A tryptophan on a beta strand, close to a helix rich in alanine, marks this site on the 2'-5' RNA ligase from Caulobacteraceae. The binder is a nanobody, and residues are numbered sequentially along each chain, without an antibody numbering scheme. All structures and binding effects here are computed rather than measured.

Target: MQSLFDFSEAQTIERLFVGLMLPVAQAGQAAEVRRRSQDLYGLRPGAGEVRTDRLHITLIHVGDYAGSIRADVAATVSEAIAETERPSFVVSFDRVGSFGGAPGKHPHVLLGEAALEALKAYRRELWDAVHRRLRKTLSNPQFNPHVTLMYGDARLPDREIAPISWRATEVELIHSEVGRSTYHTLGRWPLV

Starting nanobody: QVKLEESGGGLVQAGGSLRLSCAASERHSNIPFMAWFRQAPGAEREFVAVILLKKGLTYYADSVKGRFTISRDNAKVTVYLQMNNLKREDTAVYFCAVGSENGFFFGESKYKYWGQGTQVTVSS

The predicted pose of the binder on its target:
């Protein structure tokens, strides 16, 4: 029955995630690292870049939803964030590398090591709290803290960089309109 | 201080419609978002809808998606809740609320100012 359904409408993809946004200064440093990578490997600026004001560390990818996010899932995640201890901590990234991915979509990312242990500890506690409260299984392999700078056609070699460091002071629950580079903060909680 | 006045509640038959209004008393307030919550007898107050006043972005509780529409009057700090295809389970006191800049849009704990509420009763 064609009249009972709208078969012709494309559905948007709406993403819900928990993240730490980079402060302006460190986002600028990250953009310089990206530019250096583009210069080193003859890549054109612009294509595949994550906007400087969208640079972030993803803590939890909660889900992708057709047409609209789910308010009940967002509420459950917000309860988990509010009820989990939220210590402030320093993060530091001292190299850049690439992950594997779909052809043409290899992420070029900031990476770090021991200076990320407090971040990993926080993420573990938060993930456990979110996972316990949601009835659906989170897609959640091991946490590898990173900041995606851009996506590209090829994996780029790892290299060391001057450390990019800051104190994380705020965690956010974010609604992203996938493919449109639009983020909406649904909630913010201080890290203290 | 922001004072909120709700109106438009009443008795309606199932399948019918109502439009609620909420006006903020502060004409020049920088109010970031306004929401509707509801409380059925014997239940906790629950989120219904929110609108971000600058961008007009809206979010809805899953139970009302497709039936309710929140909107705003760009000339005033006034929001509306158009409620269509009303069901018996929509019977509740409906509250308008103004949120603070911080916190979670869908949770009542982050809303600083609340209206007195307006009763909506859906009969069979």
């Amino acid at each position: 029955m064609q009249s009972l359904f709208d078969f012709s409408e494309a559905q948007t993809i709406e993403r819900l995630f928990v993240g730490l946004m980079l402060p302006v200064a460190q986002a600028g440093q990250a953009a310089e690292v990206r530019r250096r990578s583009q210069d080193l490997y003859g890549l054109r600026p612009g294509a595949g870049e994550v906007r400087t004001d969208r640079l972030h560390i993803t803590l939890i990818h909660v889900g992708d939803y057709a047409g609209s996010i789910r308010a009940d899932v967002a509420a459950t995640v917000s309860e988990a964030i509010a009820e989990t201890e939220r210590p402030s901590f320093v993060v530091s990234f001292d190299r850049v590398g690439s992950f594997g991915g779909a052809p043409g979509k290899h992420p070029h990312v900031l990476l770090g090591e021991a200076a990320l242990e407090a971040l990993k500890a926080y993420r573990r506690e938060l993930w456990d709290a979110v996972h316990r409260r949601l009835r659906k299984t989170l897609s959640n392999p091991q946490f590898n803290p990173h900041v995606t700078l851009m996506y590209g056609d090829a994996r780029l070699p790892d290299r060391e960089i001057a450390p990019i460091s800051w104190r994380a002071t705020e965690v956010e629950l974010i609604h992203s309109e996938v493919g449109r580079s639009t983020y909406h903060t649904l909630g913010r909680w201080p890290l203290v | 201080q922001v004072k909120l006045e709700e109106s438009g509640g009443g008795l309606v038959q199932a399948g019918g419609s109502l439009r609620l209004s909420c006006a903020a008393s502060e004409r020049h307030s920088n109010i970031p978002f306004m929401a509707w919550f509801r409380q059925a007898p014997g239940a906790e107050r629950e989120f219904v809808a929110v609108i971000l006043l600058k961008k007009g972005l809206t979010y809805y509780a899953d139970s009302v998606k497709g039936r309710f529409t929140i909107s705003r009057d760009n000339a005033k700090v006034t929001v509306y809740l158009q409620m269509n295809n009303l069901k018996r389970e929509d019977t509740a006191v409906y509250f308008c609320a103004v949120g603070s800049e911080n916190g979670f849009f869908f949770g009542e704990s982050k809303y600083k100012y609340w209206g007195q509420g307006t009763q909506v009763t859906v009969s069979s």

The starting design is the first lead. Its CDR2 touches the target's I69, H175, H184 and L186, while CDR3 spans the helix around A74 and the strand carrying L186 and W189.

## Design 1

Q: What does S100V do in CDR3?

A: The design is predicted to bind more weakly and is set aside. S100 has no stable contact with the target, and with valine the complex cannot be modelled confidently. A branched side chain may disturb the loop's shape, but the contacts give no explanation.

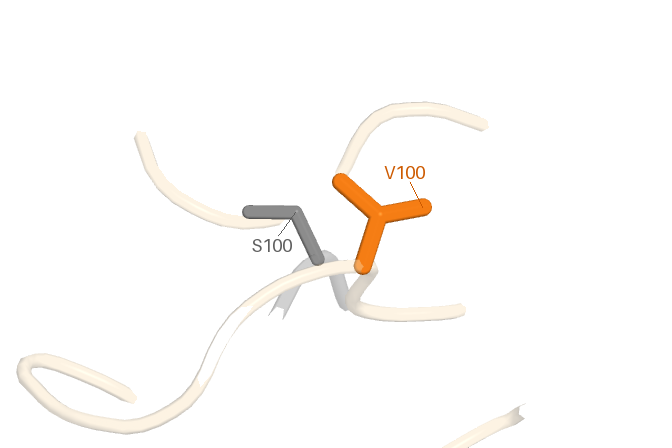
S100V laid onto the earlier pose, with the old side chain gray and the new one orange; target residues, blue in the close-ups, are too distant to appear. Only one of the repeated predictions is pictured each time, with dashes for its possible hydrogen bonds; the text goes by what most predictions agree on, which may be fewer bonds.

## Design 2

Q: What follows from K55D in CDR2 with F104S and F105V in CDR3?

A: Predicted binding is tighter, and this becomes the current lead. D55 hydrogen-bonds to the target's H184, where lysine had no lasting contact. S104 gives up phenylalanine's broad packing but hydrogen-bonds to the target's S78 and still touches W189. V105 keeps the backbone hydrogen bond and packing with L186.

The binder's G103 gains a backbone hydrogen bond with the target's R188, and its F106 shifts from I69 to L186, while framework K65 loses its bond to I69. Smaller side chains may let CDR3 settle along the strand, though no single change can be credited.

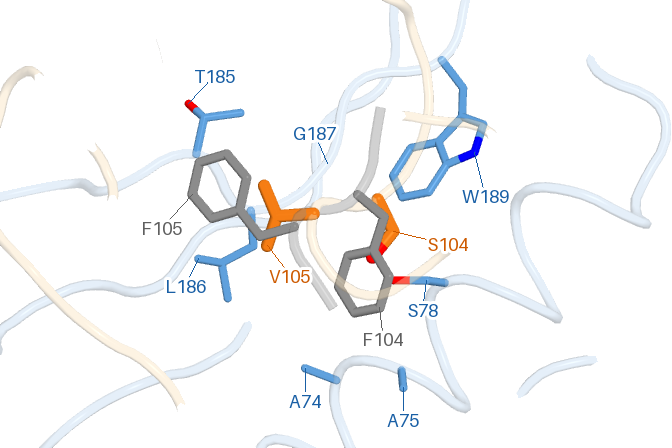
F104S and F105V beside target residues A74, A75, S78, L186 and W189.

## Design 3

Q: How do N102I, F106M and K110L fare in CDR3?

A: This design is predicted to bind much more weakly than the current lead. I102, like asparagine, only grazes the target. M106 keeps the helix contacts at A71, A74 and A75 but loses L186. New packing by L110 on the target's W189 and framework F47 on A71 does not compensate. Losing the ring that bridges helix and strand is one possible cause.

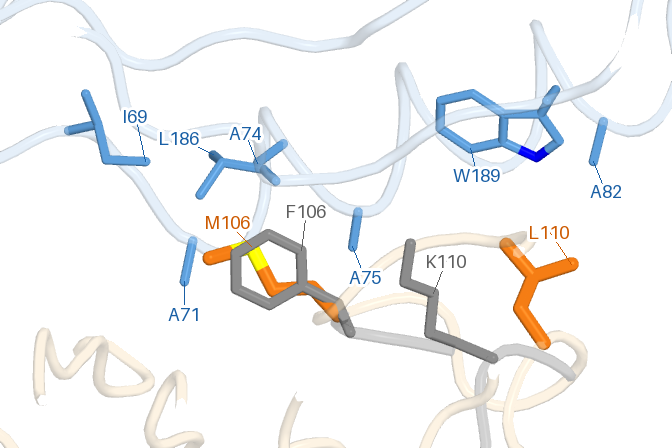
F106M and K110L with target residues A71, A74, A75, L186 and W189.

## Design 4

Q: What about D55T with G103R?

A: Predicted binding is far weaker, so the lead stays. T55 loses aspartate's hold on the target's H184. R103 only brushes the strand and lacks glycine's backbone bond with R188, and the binder's K65 loses its bond to S68. Arginine may be too bulky for this close approach, and it brings like charge near the target's R188.

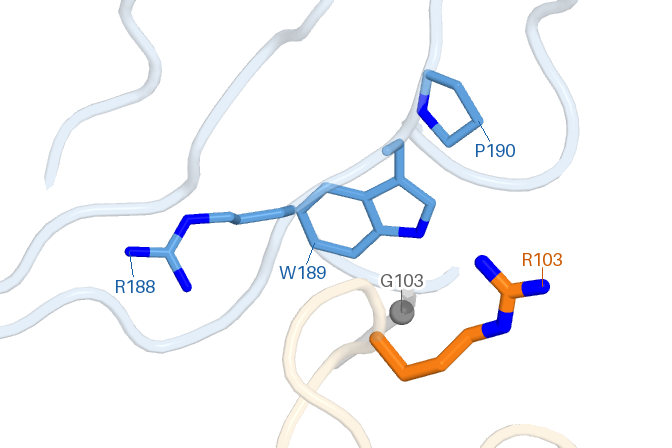
G103R near target residues R188, W189 and P190.

## Design 5

Q: What happens with Y59V, V105I and F106Y?

A: The design is predicted to bind far more weakly, with no reliable placement on the target. In the current lead, Y59 of CDR2 packs on the target's I69, H175 and L186 and hydrogen-bonds to H175; valine has neither that reach nor the hydroxyl. The other changes add bulk at residues touching L186, so the cause is not isolated.

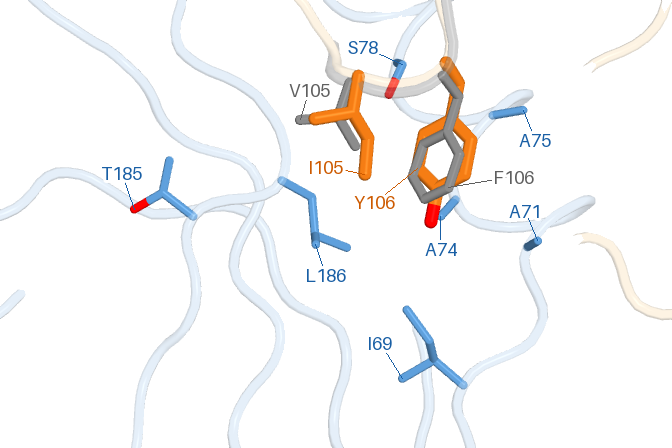
F106Y and V105I among target residues I69, A71, A74, A75 and L186.

## Design 6

Q: And Y59F with G103Q and F106D?

A: Much weaker binding is predicted, and the arrangement of the complex is uncertain. F59 lacks the hydroxyl for the target's H175, Q103 adds bulk where the backbone meets R188, and D106 puts charge where a ring met alanines and leucine. Any of these could contribute.

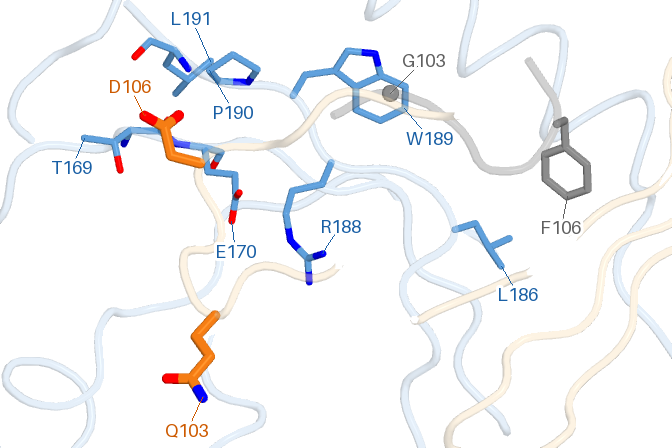
F106D and G103Q laid onto the earlier pose, near target residues E170, L186, R188 and W189.

## Design 7

Q: What does Y59N do alone?

A: It is predicted to bind much more weakly. Asparagine still touches the target's I69 but loses L186 and H175, including the hydrogen bond. The binder's L57 picks up H175 without restoring the balance. A short polar side chain apparently cannot replace tyrosine's combination of ring and hydroxyl.

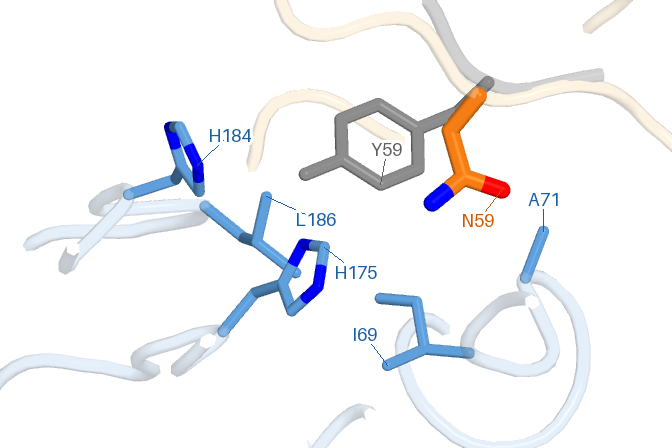
Y59N with target residues I69, H175 and L186.

## Design 8

Q: How does L52M in CDR2 pair with F106L?

A: Predicted binding weakens sharply, and the lead stands. M52, like leucine, only skims the target's strand. L106 retains A71 and A74 but loses A75 and L186. This suggests that hydrophobicity alone is insufficient at 106, although L52M may share the cost.

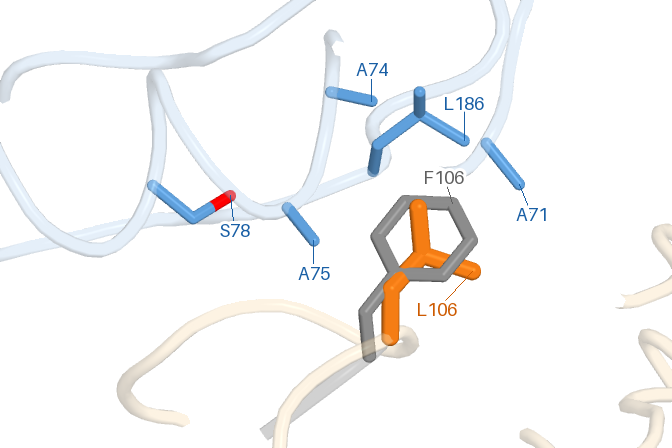
F106L facing target residues A71, A74, A75 and L186.

## Design 9

Q: What comes of L57K in CDR2 and N102W in CDR3?

A: The pair is predicted to bind more tightly and becomes the current lead. K57 keeps leucine's packing on the target's H184 and adds a salt bridge with E177. Where asparagine hardly reached R188, W102 lies against E170, R188, W189 and P190, a surface plausibly suited to a broad ring. The binder's E101 also gains a salt bridge with R188. Either change, or both, may explain the gain.

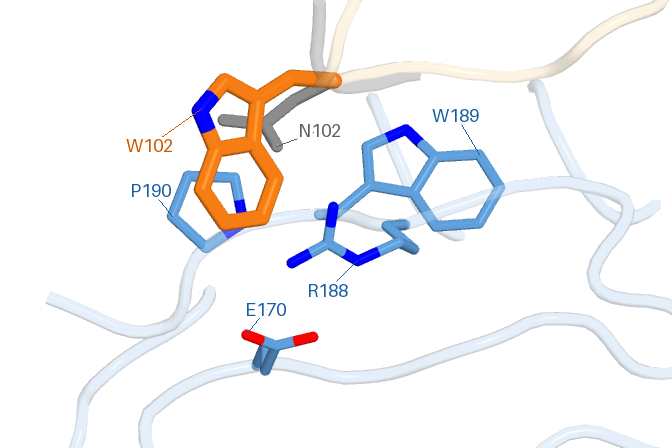
N102W beside target residues E170, R188, W189 and P190.

## Design 10

Q: What is the effect of F33H in CDR1, Y59L and S104Q?

A: This design is predicted to bind far more weakly than the current lead. Neither residue at 33 makes a persistent target contact. L59 keeps the target's I69 and L186 but loses H175. Q104 touches S78 and W189 without serine's hydrogen bond. The two lost polar contacts are plausible causes.

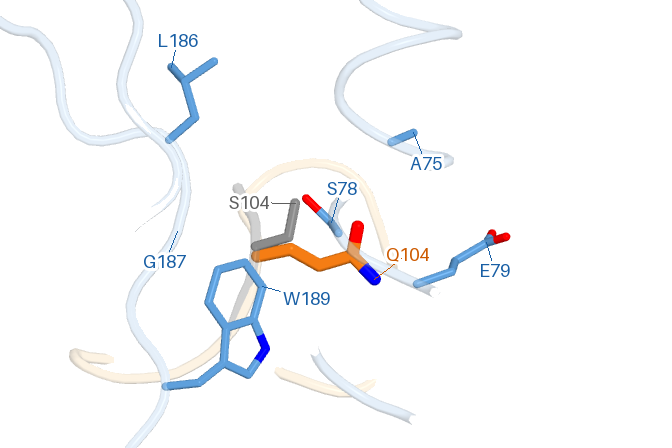
S104Q near target residues A75, S78 and W189.

## Design 11

Q: What does G107L do in CDR3?

A: Tighter binding is predicted, and the change is carried forward. Glycine makes no regular contact, whereas leucine rests on the target's A75, S78 and E79. As the only change, it earns the credit, probably by covering more of the helix.

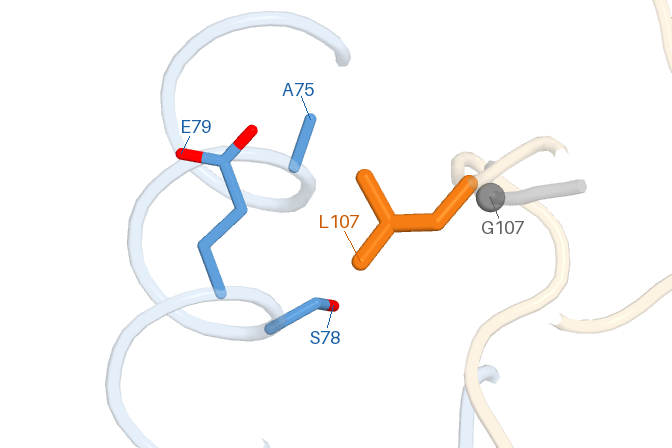
G107L with target residues A75, S78 and E79.

## Design 12

Q: How do V105T and L107Y compare with the current lead?

A: Together they are predicted to bind much more weakly. T105 keeps valine's contacts with the target's L186 and adds a hydrogen bond to its backbone. Y107 bonds to the backbone of E79 but leaves A75, and the binder's K65 loses S68. The added hydrogen bonds may not repay the cost of taking polar groups out of water.

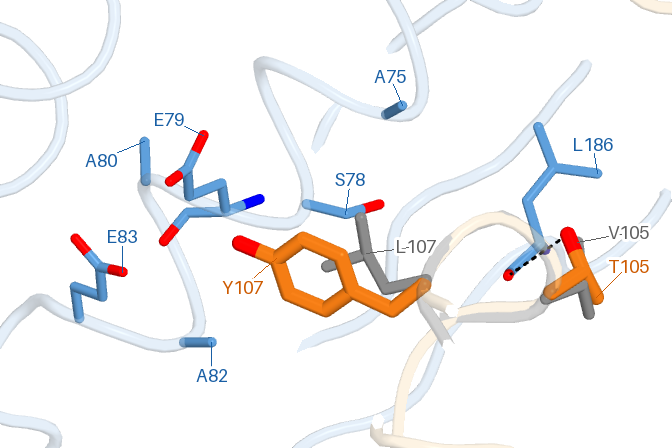
L107Y and V105T near target residues A75, S78, E79 and L186.

## Design 13

Q: What about H28I in CDR1 with D55S and T58A in CDR2?

A: Predicted binding is about the same, and the lead is retained. Positions 28 and 58 have no steady target contact before or after. S55 trades aspartate's hydrogen bond with the target's H184 for a faint touch, suggesting that bond matters little here.

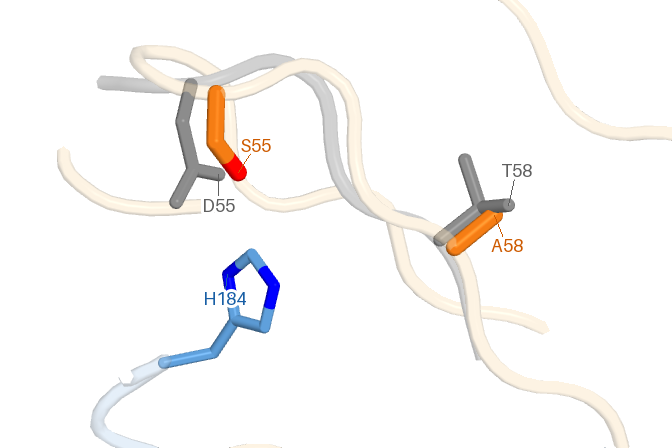
D55S and T58A with target residue H184.

## Design 14

Q: What if D55S comes with K54E?

A: The prediction is essentially unchanged, so the lead remains. Neither lysine nor glutamate at 54 engages the target, and S55 again only brushes the target's H184. This part of CDR2 seems tolerant.

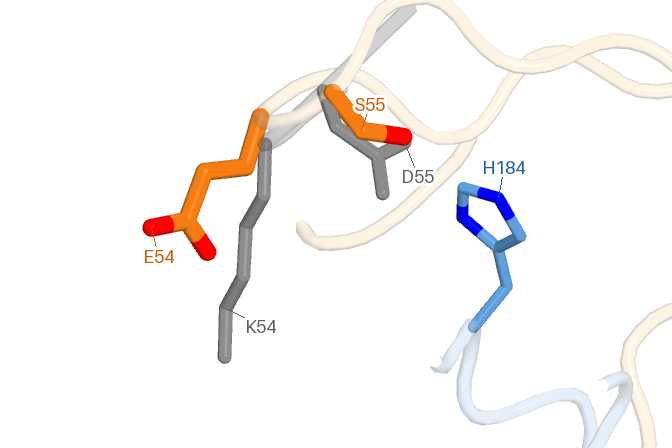
D55S and K54E near target residue H184.

## Design 15

Q: What happens when E101R joins K54E and D55S?

A: Predicted binding stays level with the current lead, and nothing is adopted. The CDR2 changes behave as before. Position 101 swaps a salt bridge with the target's R188 for one with E170, while packing against the like-charged R188. These effects may cancel.

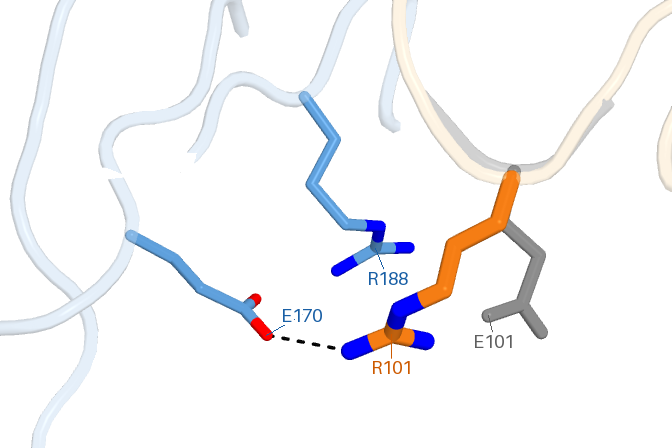
E101R with target residues E170 and R188.

## Design 16

Q: And when K110D joins K54E and D55S?

A: The design is predicted to bind more tightly and becomes the current lead. The CDR2 pair was neutral alone, which points to K110D. Lysine had no steady contact and aspartate only grazes the target's W189, but the binder's E101 gains a backbone hydrogen bond to R188. The benefit may be indirect, through loop shape or less positive charge near that arginine.

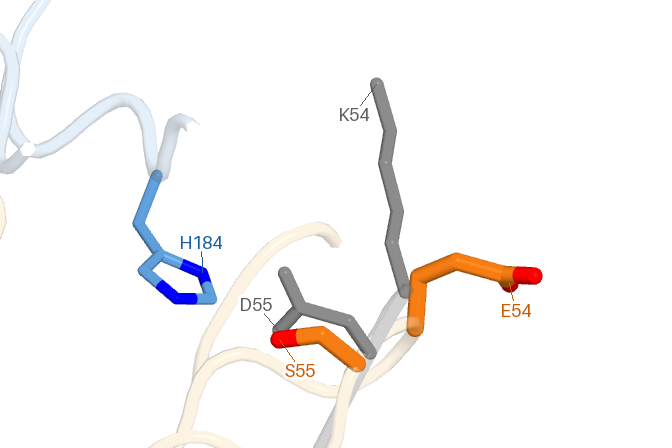
D55S and K54E beside target residue H184.

## Design 17

Q: What follows from L52Q, W102D and G103Y?

A: Far weaker binding is predicted, with no dependable model of the complex. L52 only skimmed the target, but D102 removes the ring covering the target's E170 and R188 to P190, and Y103 may crowd the backbone bond with R188. Their separate effects are unknown.

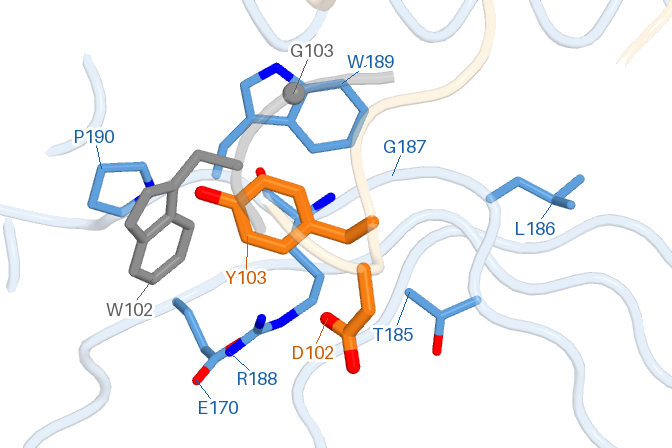
G103Y and W102D laid onto the earlier pose, by target residues E170, R188, W189 and P190.

## Design 18

Q: How do L52G, F106W and L107R fare?

A: They are predicted to bind more weakly, leaving the lead in place. G52 loses leucine's light touch on the strand, while W106 keeps phenylalanine's partners. R107 forms a salt bridge with the target's E79 and reaches A82, but leaves A75 and S78. The binder's E101 and S104 lose their hydrogen bonds to R188 and S78, so the new charge pair may come at the expense of the loop's fit.

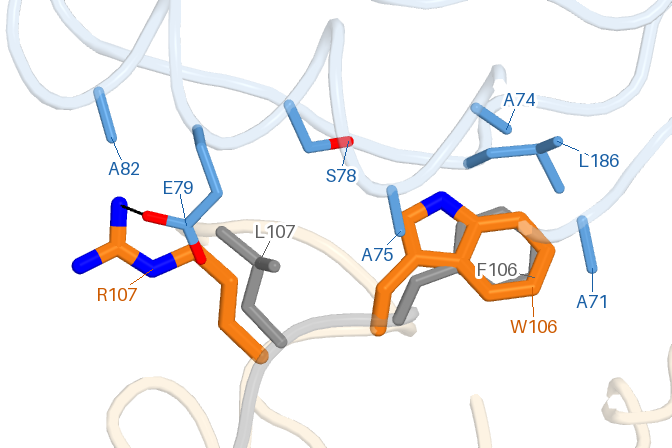
F106W and L107R with target residues A74, A75, S78, E79 and L186.

## What the target wants

Design 16 is the best overall. It carries K54E, K55S, L57K, N102W, F104S, F105V, G107L and K110D, has a confidently modelled interface, and is predicted to bind far more tightly than the start.

Final nanobody: QVKLEESGGGLVQAGGSLRLSCAASERHSNIPFMAWFRQAPGAEREFVAVILLESGKTYYADSVKGRFTISRDNAKVTVYLQMNNLKREDTAVYFCAVGSEWGSVFLESDYKYWGQGTQVTVSS

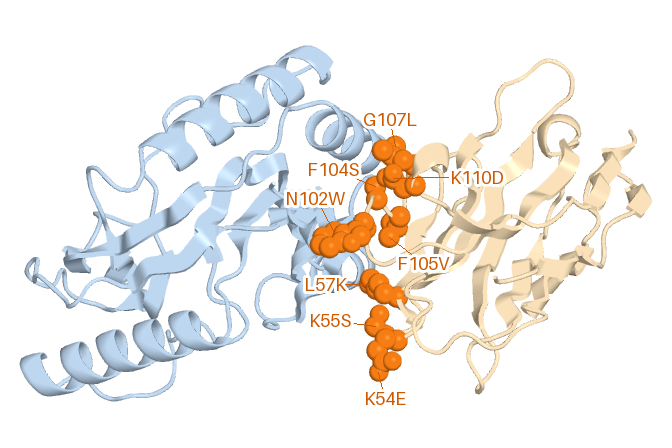
The final complex, with the target pale blue, the binder pale orange and side chains that differ from the start as orange spheres.

The predictions favor a CDR3 that pairs with the target's strand while covering its helix. G103 and V105 make backbone bonds to R188 and L186, W102 spreads over the patch around W189, and a small S104 bonds to S78. F106 bridges the helix alanines and L186, with L107 extending the nonpolar cover. In CDR2, they favor Y59 against H175 and K57 near E177. Aspartate is preferred to lysine at binder position 110, while 54 and 55 appear tolerant.

The predictions argue against replacing Y59 or S100, adding bulk at 103, removing the aromatic ring at 106, or trading close packing at 107 for polar contacts. Apart from Y59N and S100V, these cautions rest on changes made in combination.